Designing a minibinder against holo-[acyl-carrier-protein] synthase

The target was holo-[acyl-carrier-protein] synthase from an Actinomycetes bacterium.

Target sequence: MSQLPGVGIDLLEISRLEVALKRRPGLKLRLFDPGEIEFCERSRRPARQLATRFCAKEATIKALGLRSANMRDIVVCGGGMEPPRILLKGHAARVARDNGVSVSISLTHERGMAAAVAVTTRP

Starting binder: QDEFADPNLTEDDYIAILSKGKSKKSGGKISMSDEMWETLSKGEFRFADLTEEMIQTLIDRGLKVTILKKEVVDGITYLTIKLSKLQ

Predicted complex (target, then binder):
């Protein structure tokens, strides 16, 4: 019996991520795929784009019931002219495959806060 | 208070600090501190492609979802919502 949580939500003050990335320059590549960084840095406000992607990764971890995950294993694709999507790798991908689910997300920000929702869906 | 003040923090420590969510899954319901619920309830969040299924899942997990506005822009549906603790 597959008993995933099925839903995750995460919120993050955008400035907290900004401060962290400034103080620990290597952290950005620990958290984000190079493609995510390239996409977000095209924006006039990269920090809010990075923060929503961080929230998406956390929400996905929660939806899949993982205690921890490599943030690089949860990649946010799209989000410009296309809807954002999740690409899973490694352990996260195995959990999703073993449970027959995929992950759908929605991202947003408001008043200095980033937020994301992740929901597992069955084909 | 500067949560990153300790000069000995590692990258793993930074990740753990950022990941210390006030949004915690507990017993099939989303669990947060009172402070985090208050912060959440003050926001109006504009989500792209937030489906009825996703909204129902949030409600089932203990959130009250209030839809304030629906927009369709270039074929993408945006919902502006408020989120709060479902009694």
């Amino acid at each position: 019996m597959s008993q995933l949580p099925g839903v995750g939500i995460d919120l993050l003050e955008i400035s907290r991520l900004e401060v962290a990335l400034k103080r620990r320059p290597g952290l950005k590549l620990r958290l984000f795929d190079p493609g995510e960084i390239e996409f977000c840095e095209r924006s006039r406000r990269p920090a809010r784009q990075l923060a929503t992607r961080f929230c998406a990764k956390e929400a996905t971890i929660k939806a899949l019931g993982l205690r921890s995950a490599n943030m690089r294993d949860i990649v946010v694709c799209g989000g410009g002219m296309e809807p954002p999507r999740i690409l899973l790798k490694g352990h996260a991908a195995r959990v999703a495959r073993d449970n027959g689910v995929s992950v759908s997300i929605s991202l947003t920000h408001e008043r200095g806060m980033a937020a994301a929702v992740a929901v597992t869906t069955r084909p | 208070q500067d949560e990153f003040a300790d000069p000995n923090l590692t990258e793993d420590d930074y990740i753990a600090i950022l990941s210390k969510g006030k949004s915690k899954k507990s017993g099939g319901k989303i669990s947060m501190s009172d402070e985090m619920w208050e912060t959440l309830s003050k926001g109006e969040f504009r989500f792209a492609d937030l489906t009825e299924e996703m909204i129902q899942t949030l409600i089932d997990r203990g959130l009250k979802v209030t839809i304030l506005k629906k927009e369709v822009v270039d074929g993408i549906t945006y919902l502006t919502i408020k989120l709060s603790k479902l009694q």

All structures and outcomes here came from computer prediction and may not reflect real binding.

Design 1 changed the binder's first helix: isoleucine 15 to glutamate, isoleucine 17 to glutamine and leucine 18 to valine. Ile15 had rested on target Leu27 and Leu31, Ile17 had a backbone hydrogen bond to target Arg16, and Leu18 had nestled among target Arg16, Leu17, Ala20 and Phe54. The binder was predicted to bind less readily than the starting design, which remained the running best. It could not be placed reliably, perhaps because a charge and a shorter side chain fitted this greasy patch poorly.

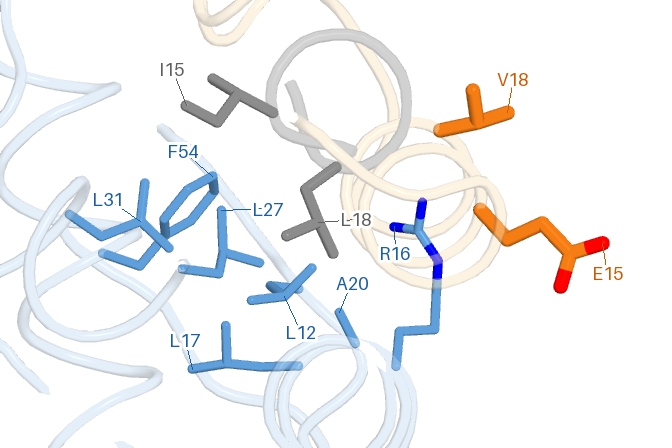
Leucine 18 to valine and isoleucine 15 to glutamate, overlaid on the earlier pose, with old side chains gray, new ones orange and target residues such as Leu27 and Phe54 blue. These views use one predicted model apiece and draw its polar contacts as dashes; some don't hold up in repeat predictions, and the text doesn't count them.

Design 2 examined tyrosine 14 to isoleucine, isoleucine 30 to arginine and methionine 54 to glutamate. The old residues had lain, respectively, against the target's Ala20, Arg23, Arg24 and Leu27, its Ile9, and its Ile105 and Val119. Predicted binding was diminished. No dependable pose emerged, possibly because two hydrophobic contacts had been handed to charged residues.

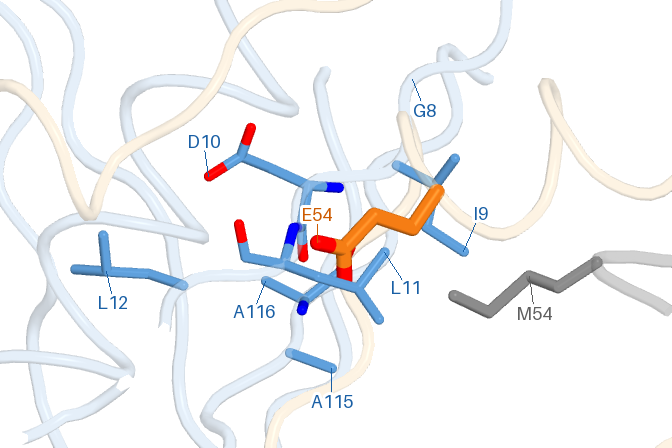
Methionine 54 to glutamate, overlaid on the earlier pose, with target Ile9, Leu11 and Ala115.

Design 3 carried phenylalanine 4 to lysine, isoleucine 15 to leucine and methionine 54 to aspartate. Phe4 had covered target Val19 and Ala20, with a backbone hydrogen bond to Arg23, while the other two made the hydrophobic contacts already described. The modelled interaction was weaker than that of the running best, and the pose was again uncertain. An acid at position 54 was a recurring suspect, though never tested alone.

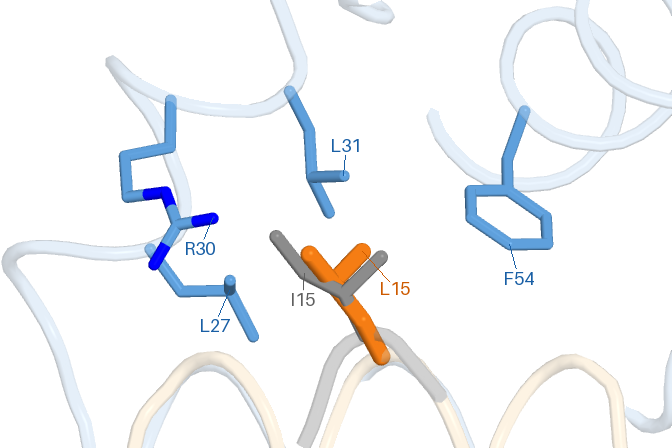
Isoleucine 15 to leucine beside target Leu27, Arg30, Leu31 and Phe54.

Design 4 changed lysine 25, which grazed target Pro5, to arginine. Per the model, this probably did not alter affinity, and it was not kept. Arg25 only brushed target Lys62, so the charge-preserving swap seemed peripheral.

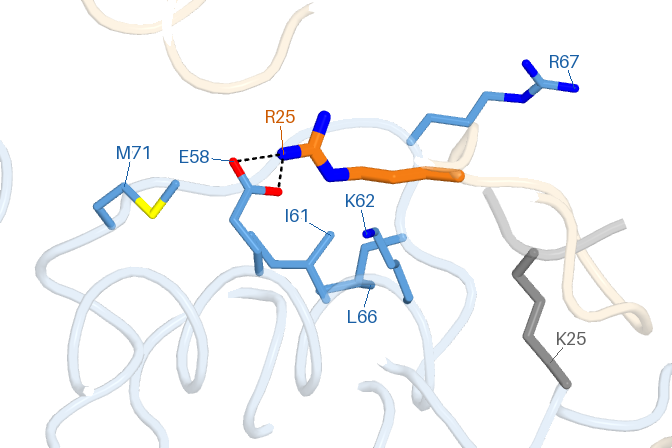
Lysine 25 to arginine near target Glu58 and Lys62, with the old binder overlaid on the new pose.

Design 5 combined glutamate 11 to alanine, aspartate 12 to serine and aspartate 49 to leucine. Glu11 and Asp12 had formed salt bridges with target Arg30, Glu11 also leaning on target Leu27, and Asp49 had skimmed target Pro83. The binder was predicted to bind about as before, and the running best stood. Ala11 and Ser12 still met Arg30, through packing and a hydrogen bond, and Leu49 settled on Pro83. The salt bridges appeared dispensable, or else the new contacts offset their loss.

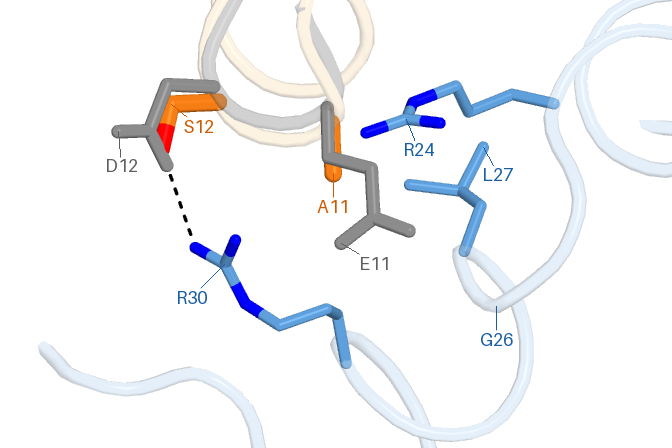
Glutamate 11 to alanine and aspartate 12 to serine near target Leu27 and Arg30.

Design 6 examined phenylalanine 47 to leucine, aspartate 49 to asparagine and arginine 61 to asparagine. Phe47 had lain across target Ser106, Leu107, Thr108 and Val117, Asp49 near target Pro83, and Arg61 against target Pro5 and Val7. Predicted binding was greatly enhanced, and this became the running best. Leu47 met target Ile105 and Ser106, Asn49 had no lasting partner, and Asn61 kept Val7. Elsewhere, binder Lys22 gained a salt bridge to target Asp10 and a hydrogen bond to the Leu11 backbone, and binder Ser23 bonded to target Lys62. A better-seated loop may explain the gain, but no single mutation could be credited.

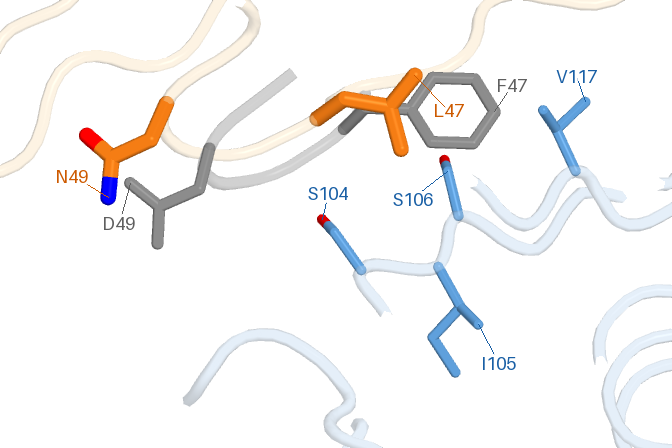
Phenylalanine 47 to leucine and aspartate 49 to asparagine, with target Ile105, Ser106 and Val117 and the old binder overlaid on the new pose.

Design 7 carried leucine 18 to methionine, threonine 39 to valine and phenylalanine 45 to leucine. Leu18 had occupied its patch by target Phe54, Thr39 had touched target Leu11 and Met113, and Phe45 had spanned target Ser106, Thr108, Ala115 and Val117. The computed interaction was far weaker than that of the running best. Val39 kept its partners, but Met18 lost Arg16 and Leu45 lost Thr108 and Ala115. Leucine may have been too small to replace the ring's broad cover of the target's sheet.

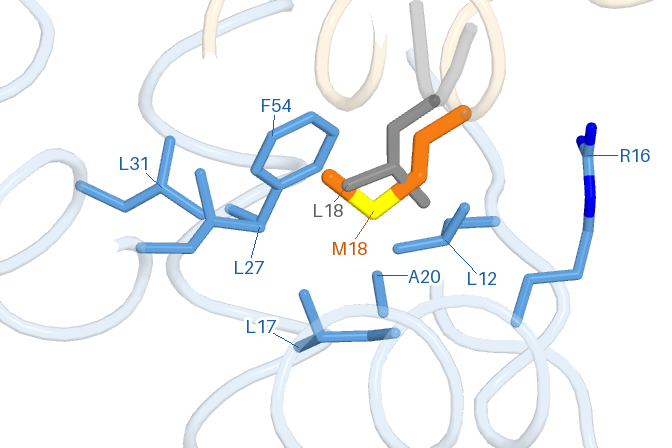
Leucine 18 to methionine among target Arg16, Leu17, Ala20 and Phe54.

Design 8 changed aspartate 12 to glutamate, isoleucine 17 to tyrosine and lysine 22 to arginine. These had been paired with target Arg30, Arg16 and Asp10, respectively. Per the model, the mutations probably lowered affinity sharply. Glu12 and Tyr17 preserved the old bonds, whereas Arg22 lost the Asp10 salt bridge and sat close to target Arg16. Repulsion between the two arginines was a plausible cause.

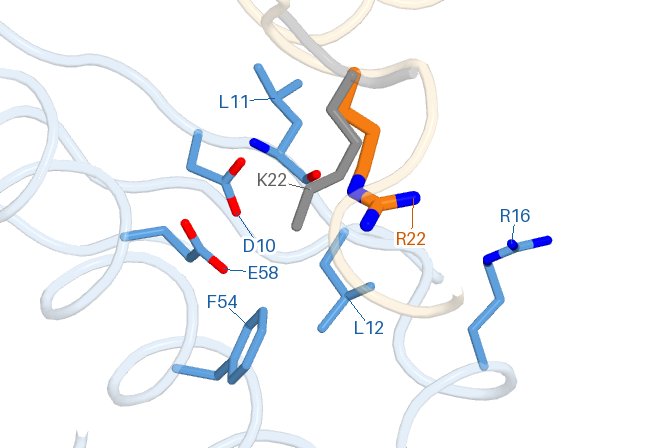
Lysine 22 to arginine near target Asp10, Leu11 and Arg16.

Design 9 changed leucine 40, which rested on target Ile9 and Leu11, to serine. The binder was now predicted to bind far less readily. Ser40 made no lasting contact, the pose moved, and binder Lys22 lost its bonds to target Asp10 and Leu11. This lone mutation suggested that Leu40 was a hydrophobic anchor that a small polar side chain could not replace.

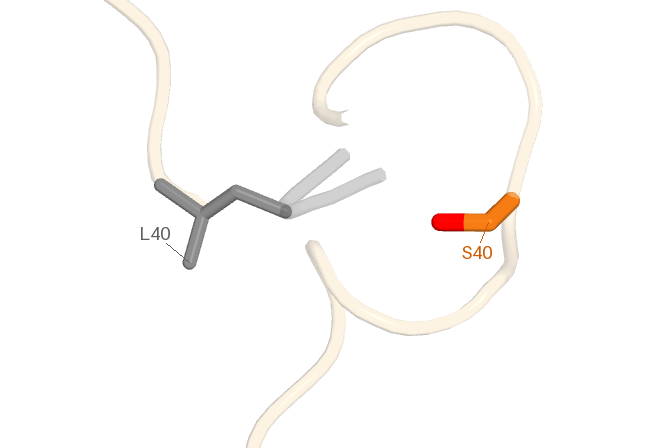
Leucine 40 to serine, with the old binder overlaid on the new pose and no target residue close enough to draw.

Design 10 examined leucine 9 to glutamine, glutamate 11 to glutamine and aspartate 12 to tyrosine. Leu9 had grazed target Arg24, Glu11 had leaned on target Arg24 and Leu27, and both acids had paired with target Arg30. Predicted binding was greatly diminished, with no trustworthy pose. Design 5 had tolerated losing both charges, so tyrosine's bulk or the loss of Leu9 seemed likelier causes.

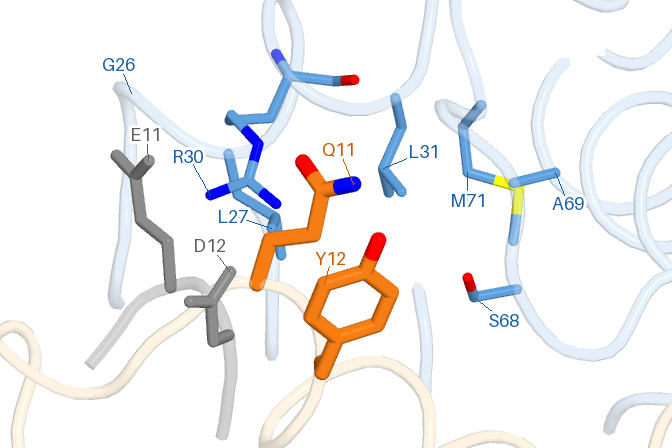
Glutamate 11 to glutamine and aspartate 12 to tyrosine, overlaid on the earlier pose, near target Leu27 and Arg30.

Design 11 carried isoleucine 30 to threonine, glutamate 44 to isoleucine and glutamate 53 to alanine. Ile30 had pressed on target Ile9, Glu44 had skimmed target Ser106 and Thr108, and Glu53 had no regular partner. The modelled interaction was weaker than that of the running best. None of the new residues held a contact, and binder Ser23 and Leu63 also let go of Ile9. As with arginine earlier, a more polar residue at position 30 may have suited this hydrophobic surface poorly.

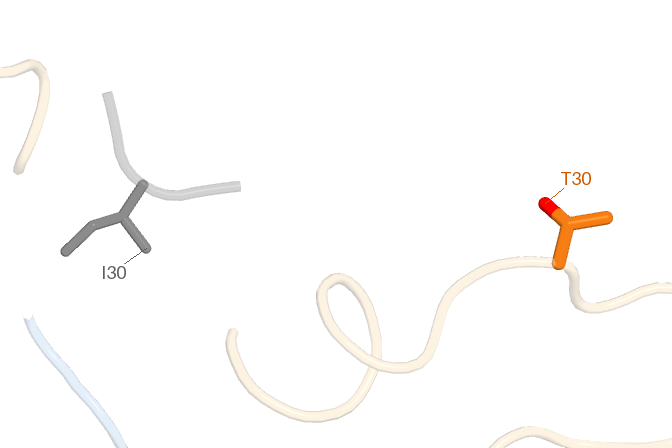
Isoleucine 30 to threonine, with the old binder overlaid on the new pose and no target residue within drawing range.

Design 12 changed serine 26, a strand residue with no lasting target contact, to lysine. Per the model, this probably boosted affinity greatly, and it became the running best. Lys26 had no steady partner either. Binder Asn61 gained a hydrogen bond to the backbone of target Pro5 and binder Leu18 lost target Ala20, but these small shifts did not explain so large a gain.

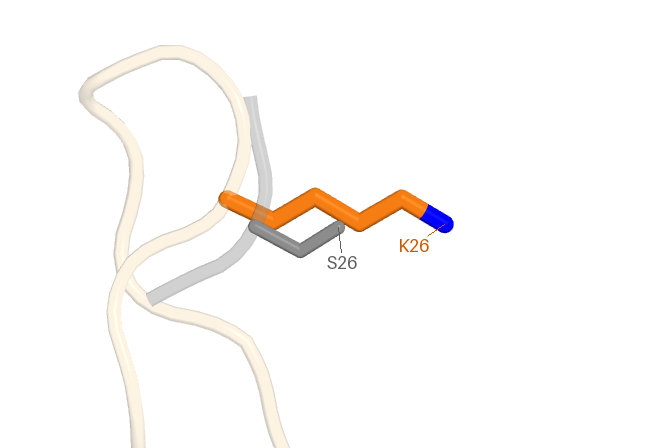
Serine 26 to lysine, with no target residue near enough to show.

Design 13 combined threonine 10 to valine, serine 23 to methionine and phenylalanine 45 to histidine. Thr10 had brushed target Arg24, Ser23 had hydrogen-bonded to target Lys62 and the Ile9 backbone, and Phe45 had covered the target's sheet around Ala115. The binder was predicted to bind far less readily. The pose moved, Val10 still brushed Arg24, Met23 lost both bonds, and His45 held no contact. Losing either the hydroxyl or the hydrophobic ring could have been responsible.

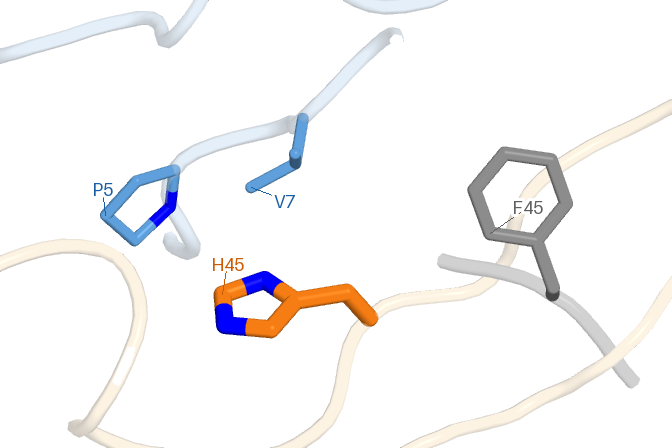
Phenylalanine 45 to histidine, with target Pro5 and Val7 and the old binder overlaid on the new pose.

Design 14 examined arginine 46 to lysine, at a residue whose backbone bonded to target Ser106. Predicted binding was essentially unaffected, and the mutation was not kept. Lys46 made the same bond, which presumably depended little on the side chain.

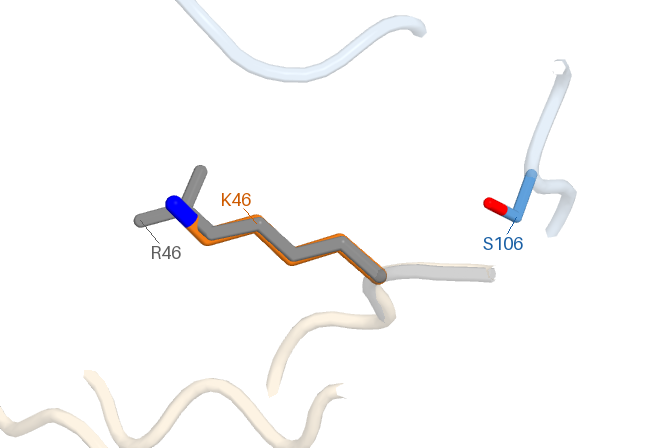
Arginine 46 to lysine beside target Ser106.

Design 15 carried aspartate 2 to glycine, tyrosine 14 to tryptophan and methionine 36 to glutamine. Asp2 had formed a salt bridge with target Arg23, Tyr14 had lain along target Ala20, Arg23, Arg24 and Leu27, and Met36 had rested on target Leu11. The computed interaction was weaker than that of the running best. Trp14 kept all its partners, but Gly2 lost the salt bridge and the polar Gln36 only grazed Leu11, making these two the likelier causes.

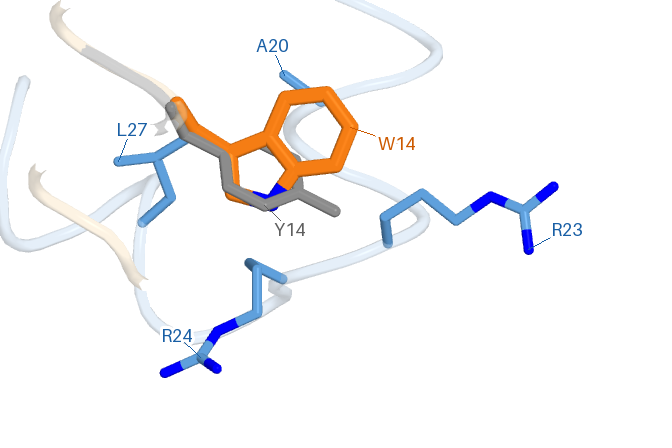
Tyrosine 14 to tryptophan against target Ala20, Arg23, Arg24 and Leu27.

Design 16 changed tyrosine 14 to isoleucine, glycine 43 to methionine and leucine 47 back to phenylalanine. Tyr14 had the partners just described, Gly43 had none, and Leu47 had touched target Ser104, Ile105 and Ser106. Per the model, the mutations probably boosted affinity, giving a new running best. Ile14 kept only target Arg24, but Met43 reached target Thr108, His109, Met113 and Ala115, and Phe47 added target Val117 and Val119. Wider hydrophobic cover of the sheet likely outweighed the loss at position 14, though the three effects were not separated.

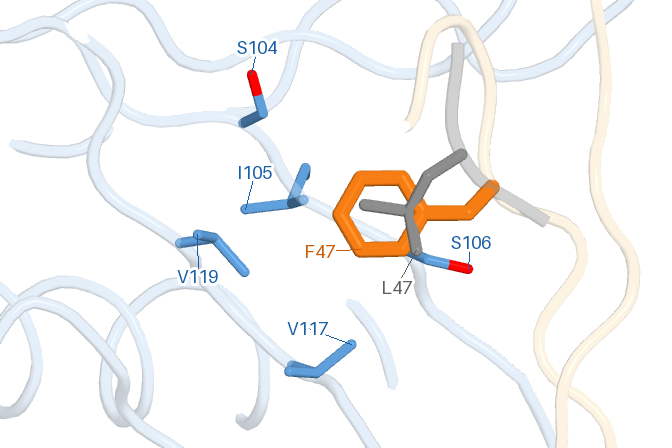
Leucine 47 to phenylalanine against target Ser104, Ile105, Ser106, Val117 and Val119.

Design 16 was the best overall, with a confidently modelled interface and far better predicted binding than the start. It retained Ile14, Lys26, Met43, Asn49 and Asn61 as its differences from the starting binder.

Final binder: QDEFADPNLTEDDIIAILSKGKSKKKGGKISMSDEMWETLSKMEFRFANLTEEMIQTLIDNGLKVTILKKEVVDGITYLTIKLSKLQ

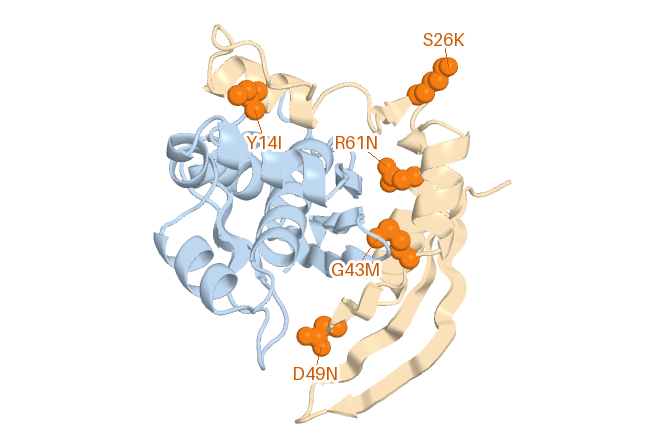
The final complex, with the target pale blue, the binder pale orange and side chains that differ from the start as orange spheres.

The predictions favored substantial hydrophobic side chains over the target's sheet. The clearest case was binder Leu40 on target Ile9 and Leu11, with less direct support for Ile30 and Met36 nearby and for Met43, Phe45, Phe47 and Met54 along target residues 104 to 121. They also favored keeping binder Ile15 and Leu18 against the target's helices, Lys22 paired with target Asp10, and Ser23 bonded to target Lys62. Lysine at binder position 26 helped for reasons the contacts did not reveal, while positions 25 and 46 accepted either basic residue. The changes to avoid were small, polar or charged replacements at the hydrophobic anchors and, more tentatively, an arginine at binder position 22 beside target Arg16.